Side-chain changes in a minibinder against a MazF-like toxin

The target was a bacterial MazF-like programmed cell death toxin, or possibly one domain of it: MNNLGEGWAFIDTNVWFYAFTGNDPEKHQRAVEVIKRYGKSIQVSTQVINELCLNLKKKADFLEKGIREIIRQFFRKYKVIKPDEETMLLASELRERYRLSFWDSLIVAAALEGEAKILVTEDMHPGLVVEKLKIINPFLP

The starting binder was a 65-residue miniprotein: MKKKTKSQKEFDPYYEGYEAFFLDDEDGEDANLSSDELLEKLKDFLPPKIFKENLEYIKERIKER

Backbone model:
């Protein structure tokens, strides 16, 4: 059992990309471990799904049939946060307060709206806490 | 430890990702798919070159399920 208890883990695009490709075997193994560990407690947003699909098409030669299967499975298996006006306004406030990049702020805002306890990503400052969301880099010791 | 061939080493990450994403849901719709159905889903999921080059390995991994 992980340390989240009943909470959600929001998993960012780069972790998924490592899980689905052979580009970096060590990070691939870690990413697969993360996905297996959190299982049904995983959240993503539609932004994560879109960014993943774009990267798989551009960098890993996925075709649209594979992309459609990825989309269907994300919506079937995990909690998918659908950003709206409230998300965008929150992201703007977060960029001002925490000096997050534009796209990172939208990911963090979605995770906060989904009430995730952790955001799992290679990016952002590891150990940073935004409100009650802890940012964890699974690729560090 | 035995070295894997270059082709099999590169493919294992794609399969492991597929397994984690599609197959580790014991209560999911995919738990009872036949070998032919799993093969077709992998064909739809994977880049065509990766699927074609690794077809025999994919078939062996499906049999191990």
């Amino acid at each position: 059992m992980n340390n989240l208890g009943e909470g959600w883990a929001f998993i960012d695009t780069n972790v998924w990309f490592y899980a689905f490709t052979g580009n970096d075997p060590e990070k691939h193994q870690r990413a697969v471990e993360v996905i297996k560990r959190y299982g049904k407690s995983i959240q993503v947003s539609t932004q994560v799904i879109n960014e993943l699909c774009l990267n798989l098409k551009k960098k890993a030669d996925f075709l649209e049939k594979g992309i459609r299967e990825i989309i269907r499975q994300f919506f079937r298996k995990y909690k998918v946060i659908k950003p709206d006006e409230e998300t965008m306004l929150l992201a703007s406030e977060l960029r001002e307060r925490y000096r997050l990049s534009f796209w990172d702020s939208l990911i963090v805002a979605a995770a906060l709206e989904g009430e995730a306890k952790i955001l799992v990503t290679e990016d952002m400052h590891p150990g940073l806490v935004v409100e009650k969301l802890k940012i964890i880099n699974p690729f560090l010791p | 430890m035995k070295k894997k061939t270059k082709s099999q080493k590169e493919f294992d990450p794609y399969y492991e990702g597929y397994e984690a994403f599609f197959l580790d849901d014991e209560d999911g719709e995919d738990a009872n798919l036949s070998s032919d159905e799993l093969l077709e889903k992998l064909k739809d999921f994977l880049p065509p070159k990766i699927f074609k080059e690794n077809l025999e390995y994919i078939k062996e991994r499906i049999k191990e399920r």

The site on the target included helical residues in the stretches W16 to K36 and A60 to K77, along with loop residues T21, G22, D61, F62, L63 and Y78. Nothing here was measured, and every structure and outcome is a computed prediction. Each mutant was compared with the parent, meaning the best design up to that point.

The first mutant carried A20M, in the binder's first helix. The starting design had no reliable binding pose, so the alanine had no contacts to assign. The A20M variant was predicted to gain a great deal of affinity, and it became the parent. M20 lay against target V32, I35 and K36, and its backbone hydrogen-bonded to target K77. The long, flexible side chain probably reached a greasy patch that alanine could not, anchoring the helix.

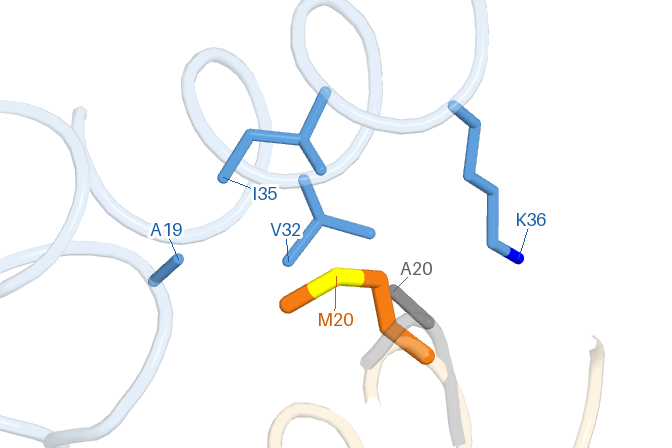
A20M beside target A19, V32, I35 and K36, with the old side chain gray, the new one orange and target residues blue. Dashes in these pictures mark polar contacts in a single prediction; some don't hold up in repeat predictions, and the text doesn't count them.

F45I changed a ring in the binder's second helix that rested on target F20, F62, G66 and I70. Predicted binding strength was far lower than the parent's. The model no longer placed the binder with any confidence. Isoleucine is hydrophobic too, but a shorter, branched side chain presumably could not replace a flat ring among aromatic neighbours.

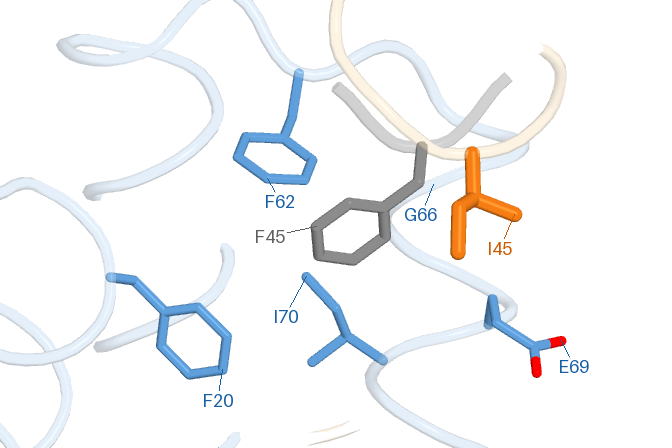
F45I with target F20, F62, G66, E69 and I70.

P47S replaced a binder loop proline that sat against target D61 and F62. This binder was expected to bind much less avidly than the parent. Serine hydrogen-bonded to target D61 but gave up the packing, and binder F45 came off target F20. The polar contact apparently did not make up for proline's nonpolar surface and rigidity.

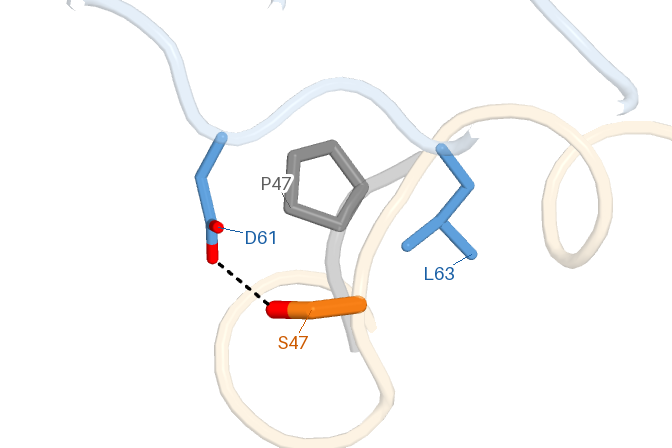
P47S near target D61 and L63, with the old binder laid onto the new pose.

Y14N removed a first-helix tyrosine that touched target T21 and F62. With it installed, the design was predicted to be a far inferior binder. Asparagine made no lasting contact, and the hydrogen bond from binder E16 to target H28 disappeared. A small amide was probably unable to span the gap the ring had filled.

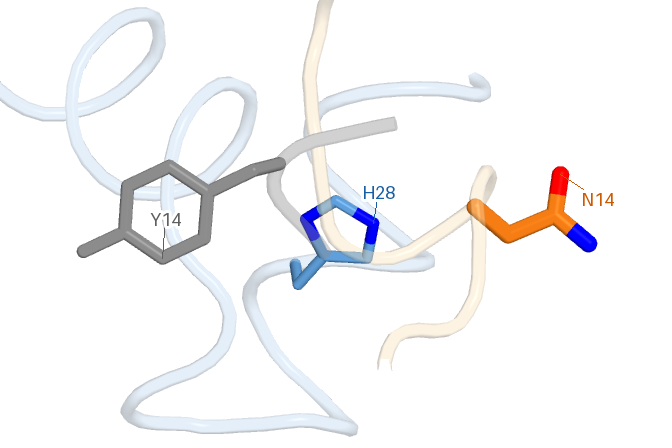
Y14N near target H28, with the old binder laid onto the new pose.

F21Y added a hydroxyl to a binder ring surrounded by target W16, F20, I70, Q73, F74 and Y78, at a position whose backbone bonded to target Q73 and K77. The variant lost a great deal of predicted affinity. Tyrosine kept part of the packing but lost target W16, I70 and Q73. That suggests a snug, mostly nonpolar pocket with little room for a hydroxyl.

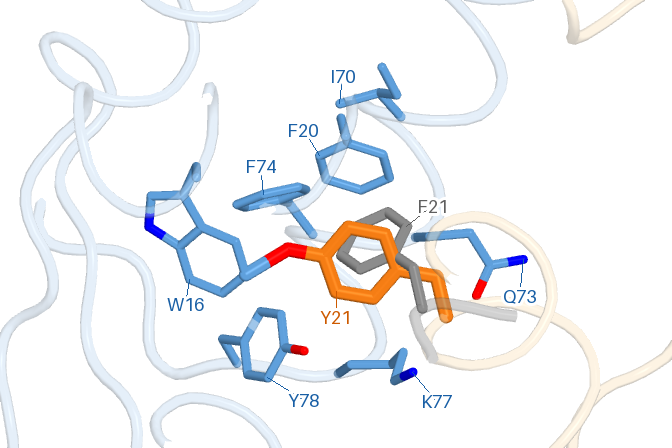
F21Y among target W16, F20, I70, Q73, F74, K77 and Y78.

D44E lengthened an acid in the binder's second helix that leaned on target K65. Computed binding strength seemed about level with the parent's, and the parent was kept. Glutamate only grazed target K65 and G66, so this side chain's exact fit probably mattered little.

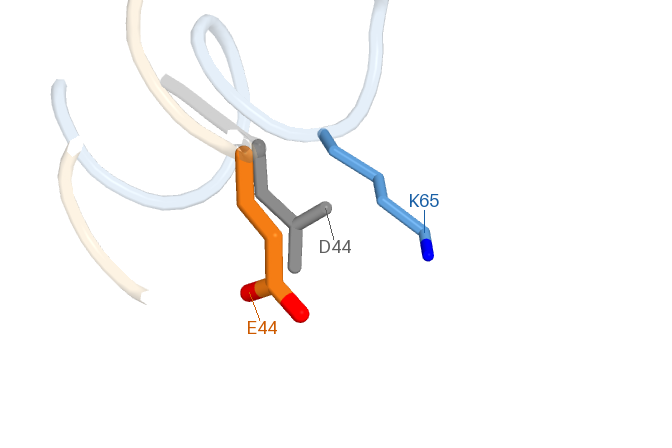
D44E next to target K65.

Y14F took just the hydroxyl off the binder tyrosine that touched target T21 and F62. The mutant was expected to bind far less avidly than the parent. The pose shifted, phenylalanine found no stable contact, and binder E16 lost target H28. A ring alone was apparently not enough, although no hydrogen bond from the tyrosine was seen to explain why.

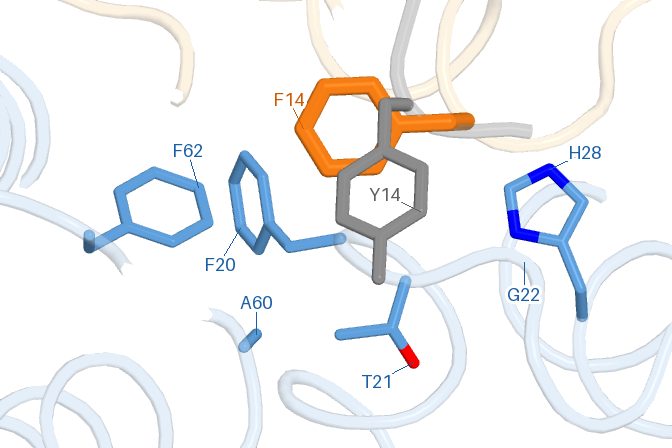
Y14F with target F20, T21, G22, H28, A60 and F62.

F45L put leucine in place of the binder ring lying on target F20, F62, G66 and I70. The prediction was a much inferior binder. Leucine touched only target G66 and E69, leaving both target phenylalanines behind. Taken with isoleucine, this suggested that the position needed the size and shape of an aromatic ring.

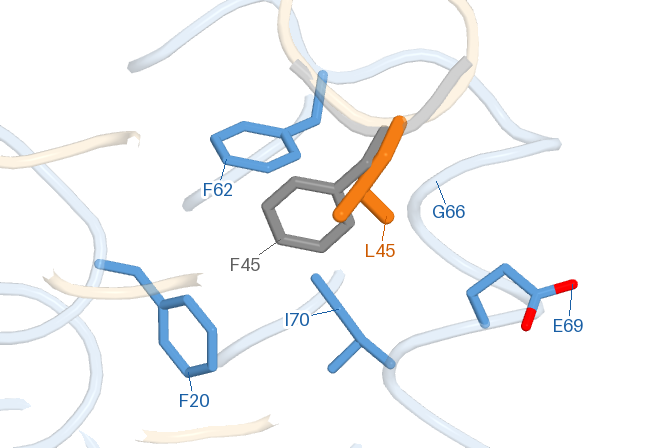
F45L with target F20, F62, G66, E69 and I70.

E16Y replaced the first-helix glutamate that hydrogen-bonded to target H28. The variant was predicted to lose affinity. Tyrosine merely brushed target A19 and F20, while binder M20 slipped off target V32 and K36. The swap seemed to cost a useful polar bond and disturb the neighbouring anchor.

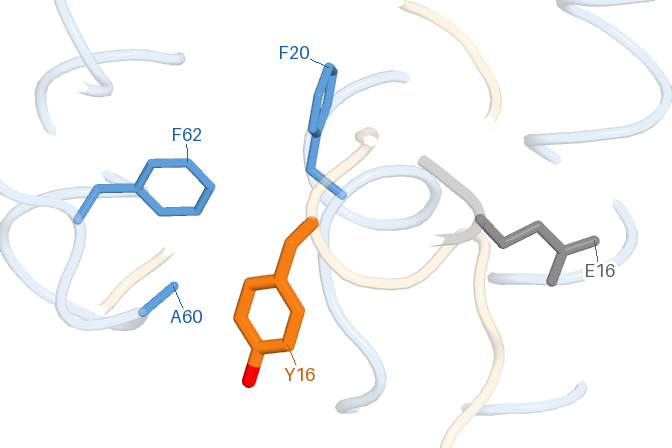
E16Y near target F20, A60 and F62, with the old binder laid onto the new pose.

E26P changed a binder loop residue that had no persistent contact with the target. Predicted binding strength was higher than the parent's, so this mutant became the parent, carrying A20M and E26P. Proline made no lasting contact either. Next door, binder D25 gained a hydrogen bond to target Q73, while binder D27 lost its salt bridge to target K40. Proline may have stiffened the loop in a useful shape, though the contacts alone do not settle it.

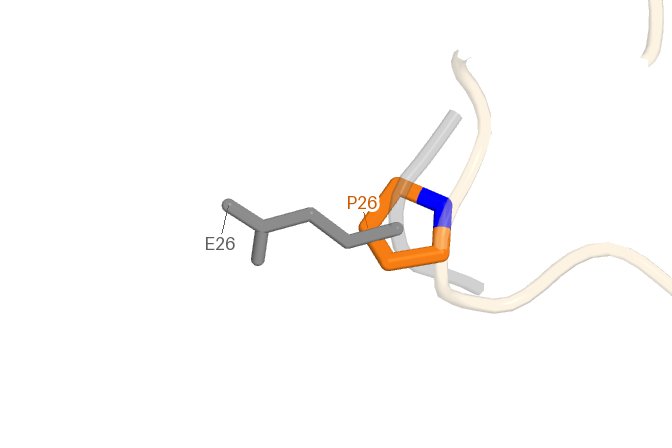
E26P, with no target residue close enough to be drawn.

P47V substituted the binder proline resting on target D61 and F62. This binder was expected to bind far less avidly than the parent. No dependable pose remained. Since polar serine and nonpolar valine both fared badly, proline's particular shape and backbone restraint were probably what counted.

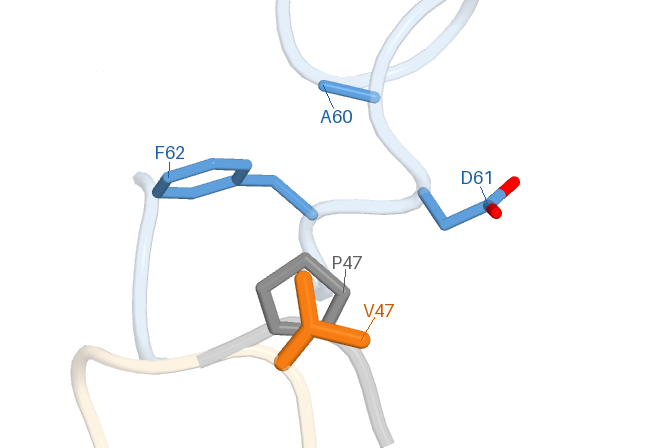
P47V with target A60, D61 and F62.

E16H put histidine where the binder's glutamate bonded to target H28. With it installed, the model gave a far inferior binder. Histidine made only glancing contact with target A19 and F20, the pose moved, and binder Y14 left target T21 and F62. Although histidine can form hydrogen bonds, it apparently lacked the reach or charge to take over this one.

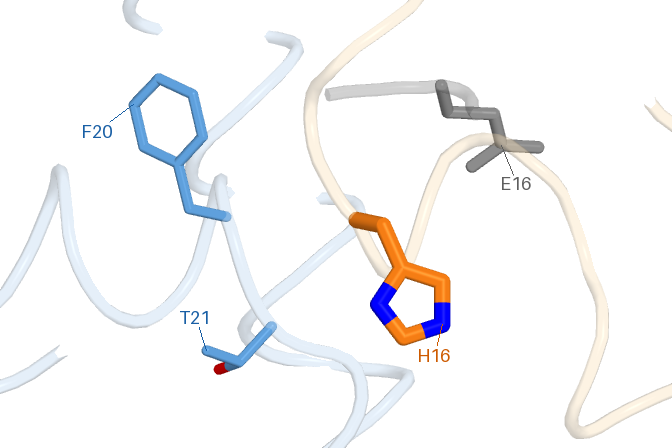
E16H near target F20 and T21, with the old binder laid onto the new pose.

F21Y was then tried on the parent containing P26, where the binder's phenylalanine still sat among target W16, F20, I70, Q73, F74 and Y78. The variant again showed a large predicted loss of affinity. This time tyrosine hydrogen-bonded to the backbone of target F74, but it still lost target W16 and I70. Even with that new bond, it seemed to fit the pocket less well.

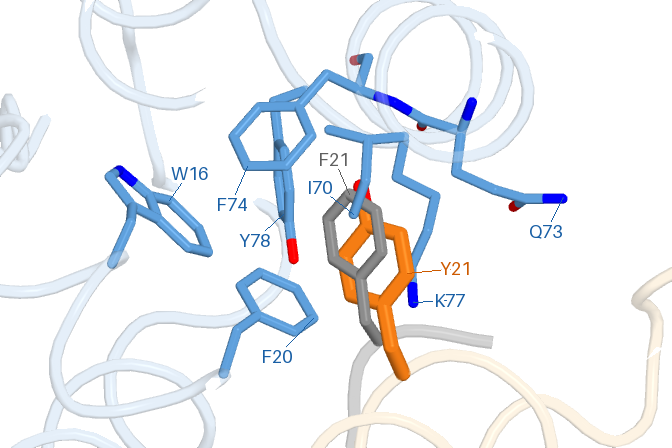
F21Y with target W16, F20, I70, Q73, F74, K77 and Y78.

E16F exchanged the binder's hydrogen-bond partner for target H28 for a nonpolar ring. Modelled binding strength was far below the parent's. Phenylalanine packed broadly on target W16, A19, F20, V32 and I35, but binder P13 lost target G22 and H28, and binder Y14 lost target T21. Every replacement at position 16 had dropped the bond to target H28, which suggests that it helped hold this end of the helix in place.

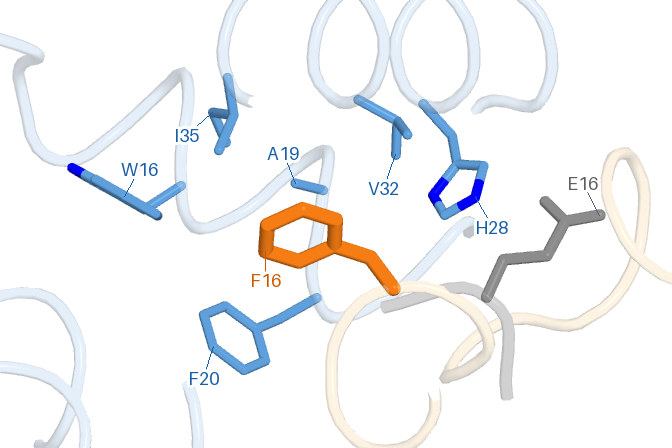
E16F among target W16, A19, F20, H28, V32 and I35.

D24L removed a binder loop aspartate that formed a salt bridge with target K36. The mutant was expected to bind much less avidly than the parent. Leucine settled on target Q73 in a shifted pose, and binder P13 and Y14 lost contacts. The charge pair may have helped position the binder in a way that leucine could not.

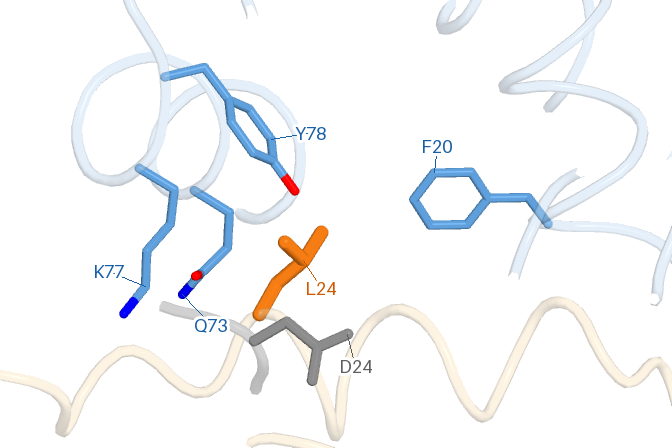
D24L near target F20, Q73, K77 and Y78, with the old binder laid onto the new pose.

M20L altered the binder methionine that lay on target V32, I35 and K36 and bonded through its backbone to target K77. The result was predicted to be a far inferior binder. Leucine touched the same patch, but the backbone bond was gone, and binder F21 lost target W16 and Y78. Methionine's unbranched length probably let it reach the patch, unlike alanine, while keeping F21 seated, unlike leucine.

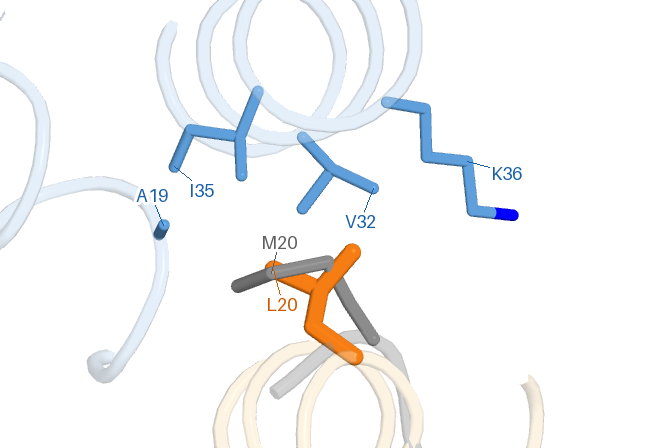
M20L beside target A19, V32, I35 and K36.

P13L replaced a proline in the binder's first helix that touched target G22 and H28. The variant gained predicted affinity and became the parent, retaining M20 and P26. Leucine kept those contacts, reached target P25 and added a backbone hydrogen bond to target H28. The extra packing and that bond likely outweighed the salt bridges lost from binder K41 to target E69 and from binder D44 to target K65.

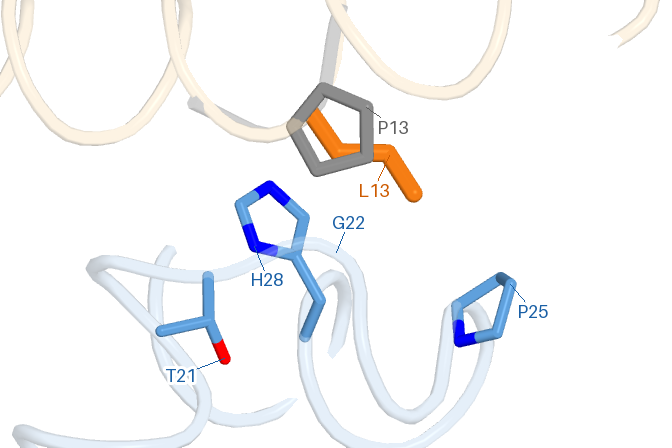
P13L with target T21, G22, P25 and H28.

Y14A trimmed the binder tyrosine, which now lay against target T21, G22 and F62. Predicted binding strength was lower than the parent's. Alanine scarcely reached target F20 and kept none of the ring's packing. As with asparagine and phenylalanine, the likely cost was the lost contact with target T21 and F62.

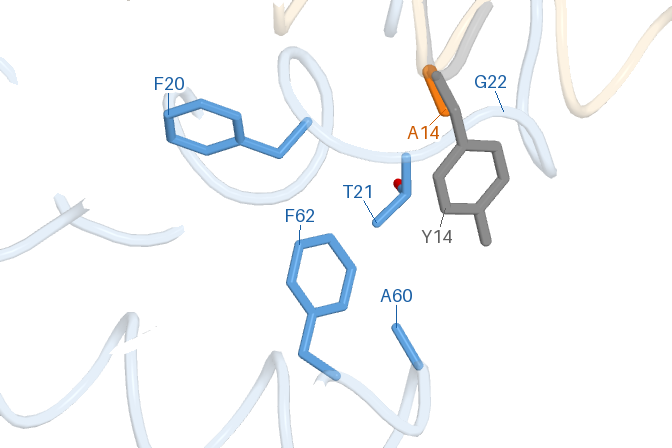
Y14A with target F20, T21, G22, A60 and F62.

D44E was tried on the parent containing L13, where the binder's aspartate touched target K65 and made a backbone-to-backbone hydrogen bond with target G66. The mutant was expected to bind about as avidly as the parent and was not carried forward. Glutamate kept the contact with target K65 without the backbone bond, again suggesting that either acid would serve.

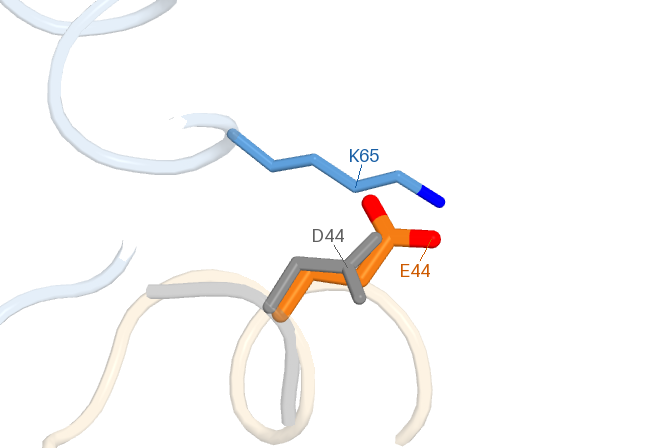
D44E alongside target K65.

The best design overall combined P13L, A20M and E26P, had a confidently modelled interface, and was predicted to bind far better than the start: MKKKTKSQKEFDLYYEGYEMFFLDDPDGEDANLSSDELLEKLKDFLPPKIFKENLEYIKERIKER

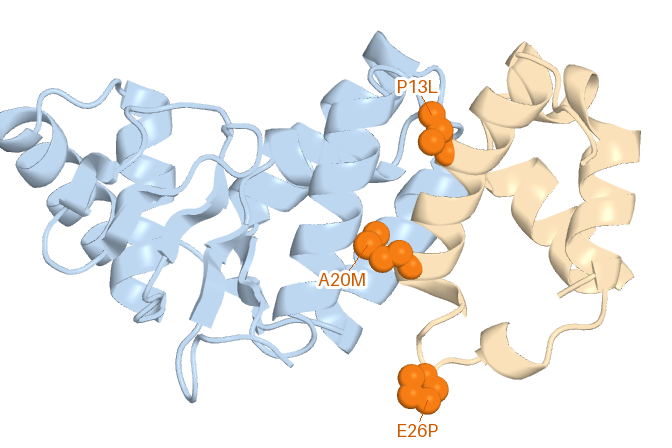
The whole final complex, with the target pale blue, the binder pale orange and the side chains that differ from the start as orange spheres.

For this target, the predictions favored a hydrophobic core of closely fitted side chains. On the binder, that meant methionine at 20 against target V32, I35 and K36, phenylalanine at 21 in the pocket lined by target W16, F20, I70, F74 and Y78, and phenylalanine at 45 on target F20, F62 and I70. Around that core they favored leucine at 13 by target P25 and H28, tyrosine at 14 on target T21 and F62, and proline at 47 on target D61 and F62. Binder F22 and P48 also contributed packing but were never varied.

Among the polar and loop positions, the predictions favored glutamate at 16 for target H28, aspartate over leucine at 24, and proline at 26, with either acid tolerated at 44. They argued against rings at 16, a hydroxyl at 21, branched aliphatic residues at 20, 45 or 47, and trimming the tyrosine at 14. Even conservative swaps often carried a large predicted cost, and a new contact was little help when the neighbouring anchors lost theirs.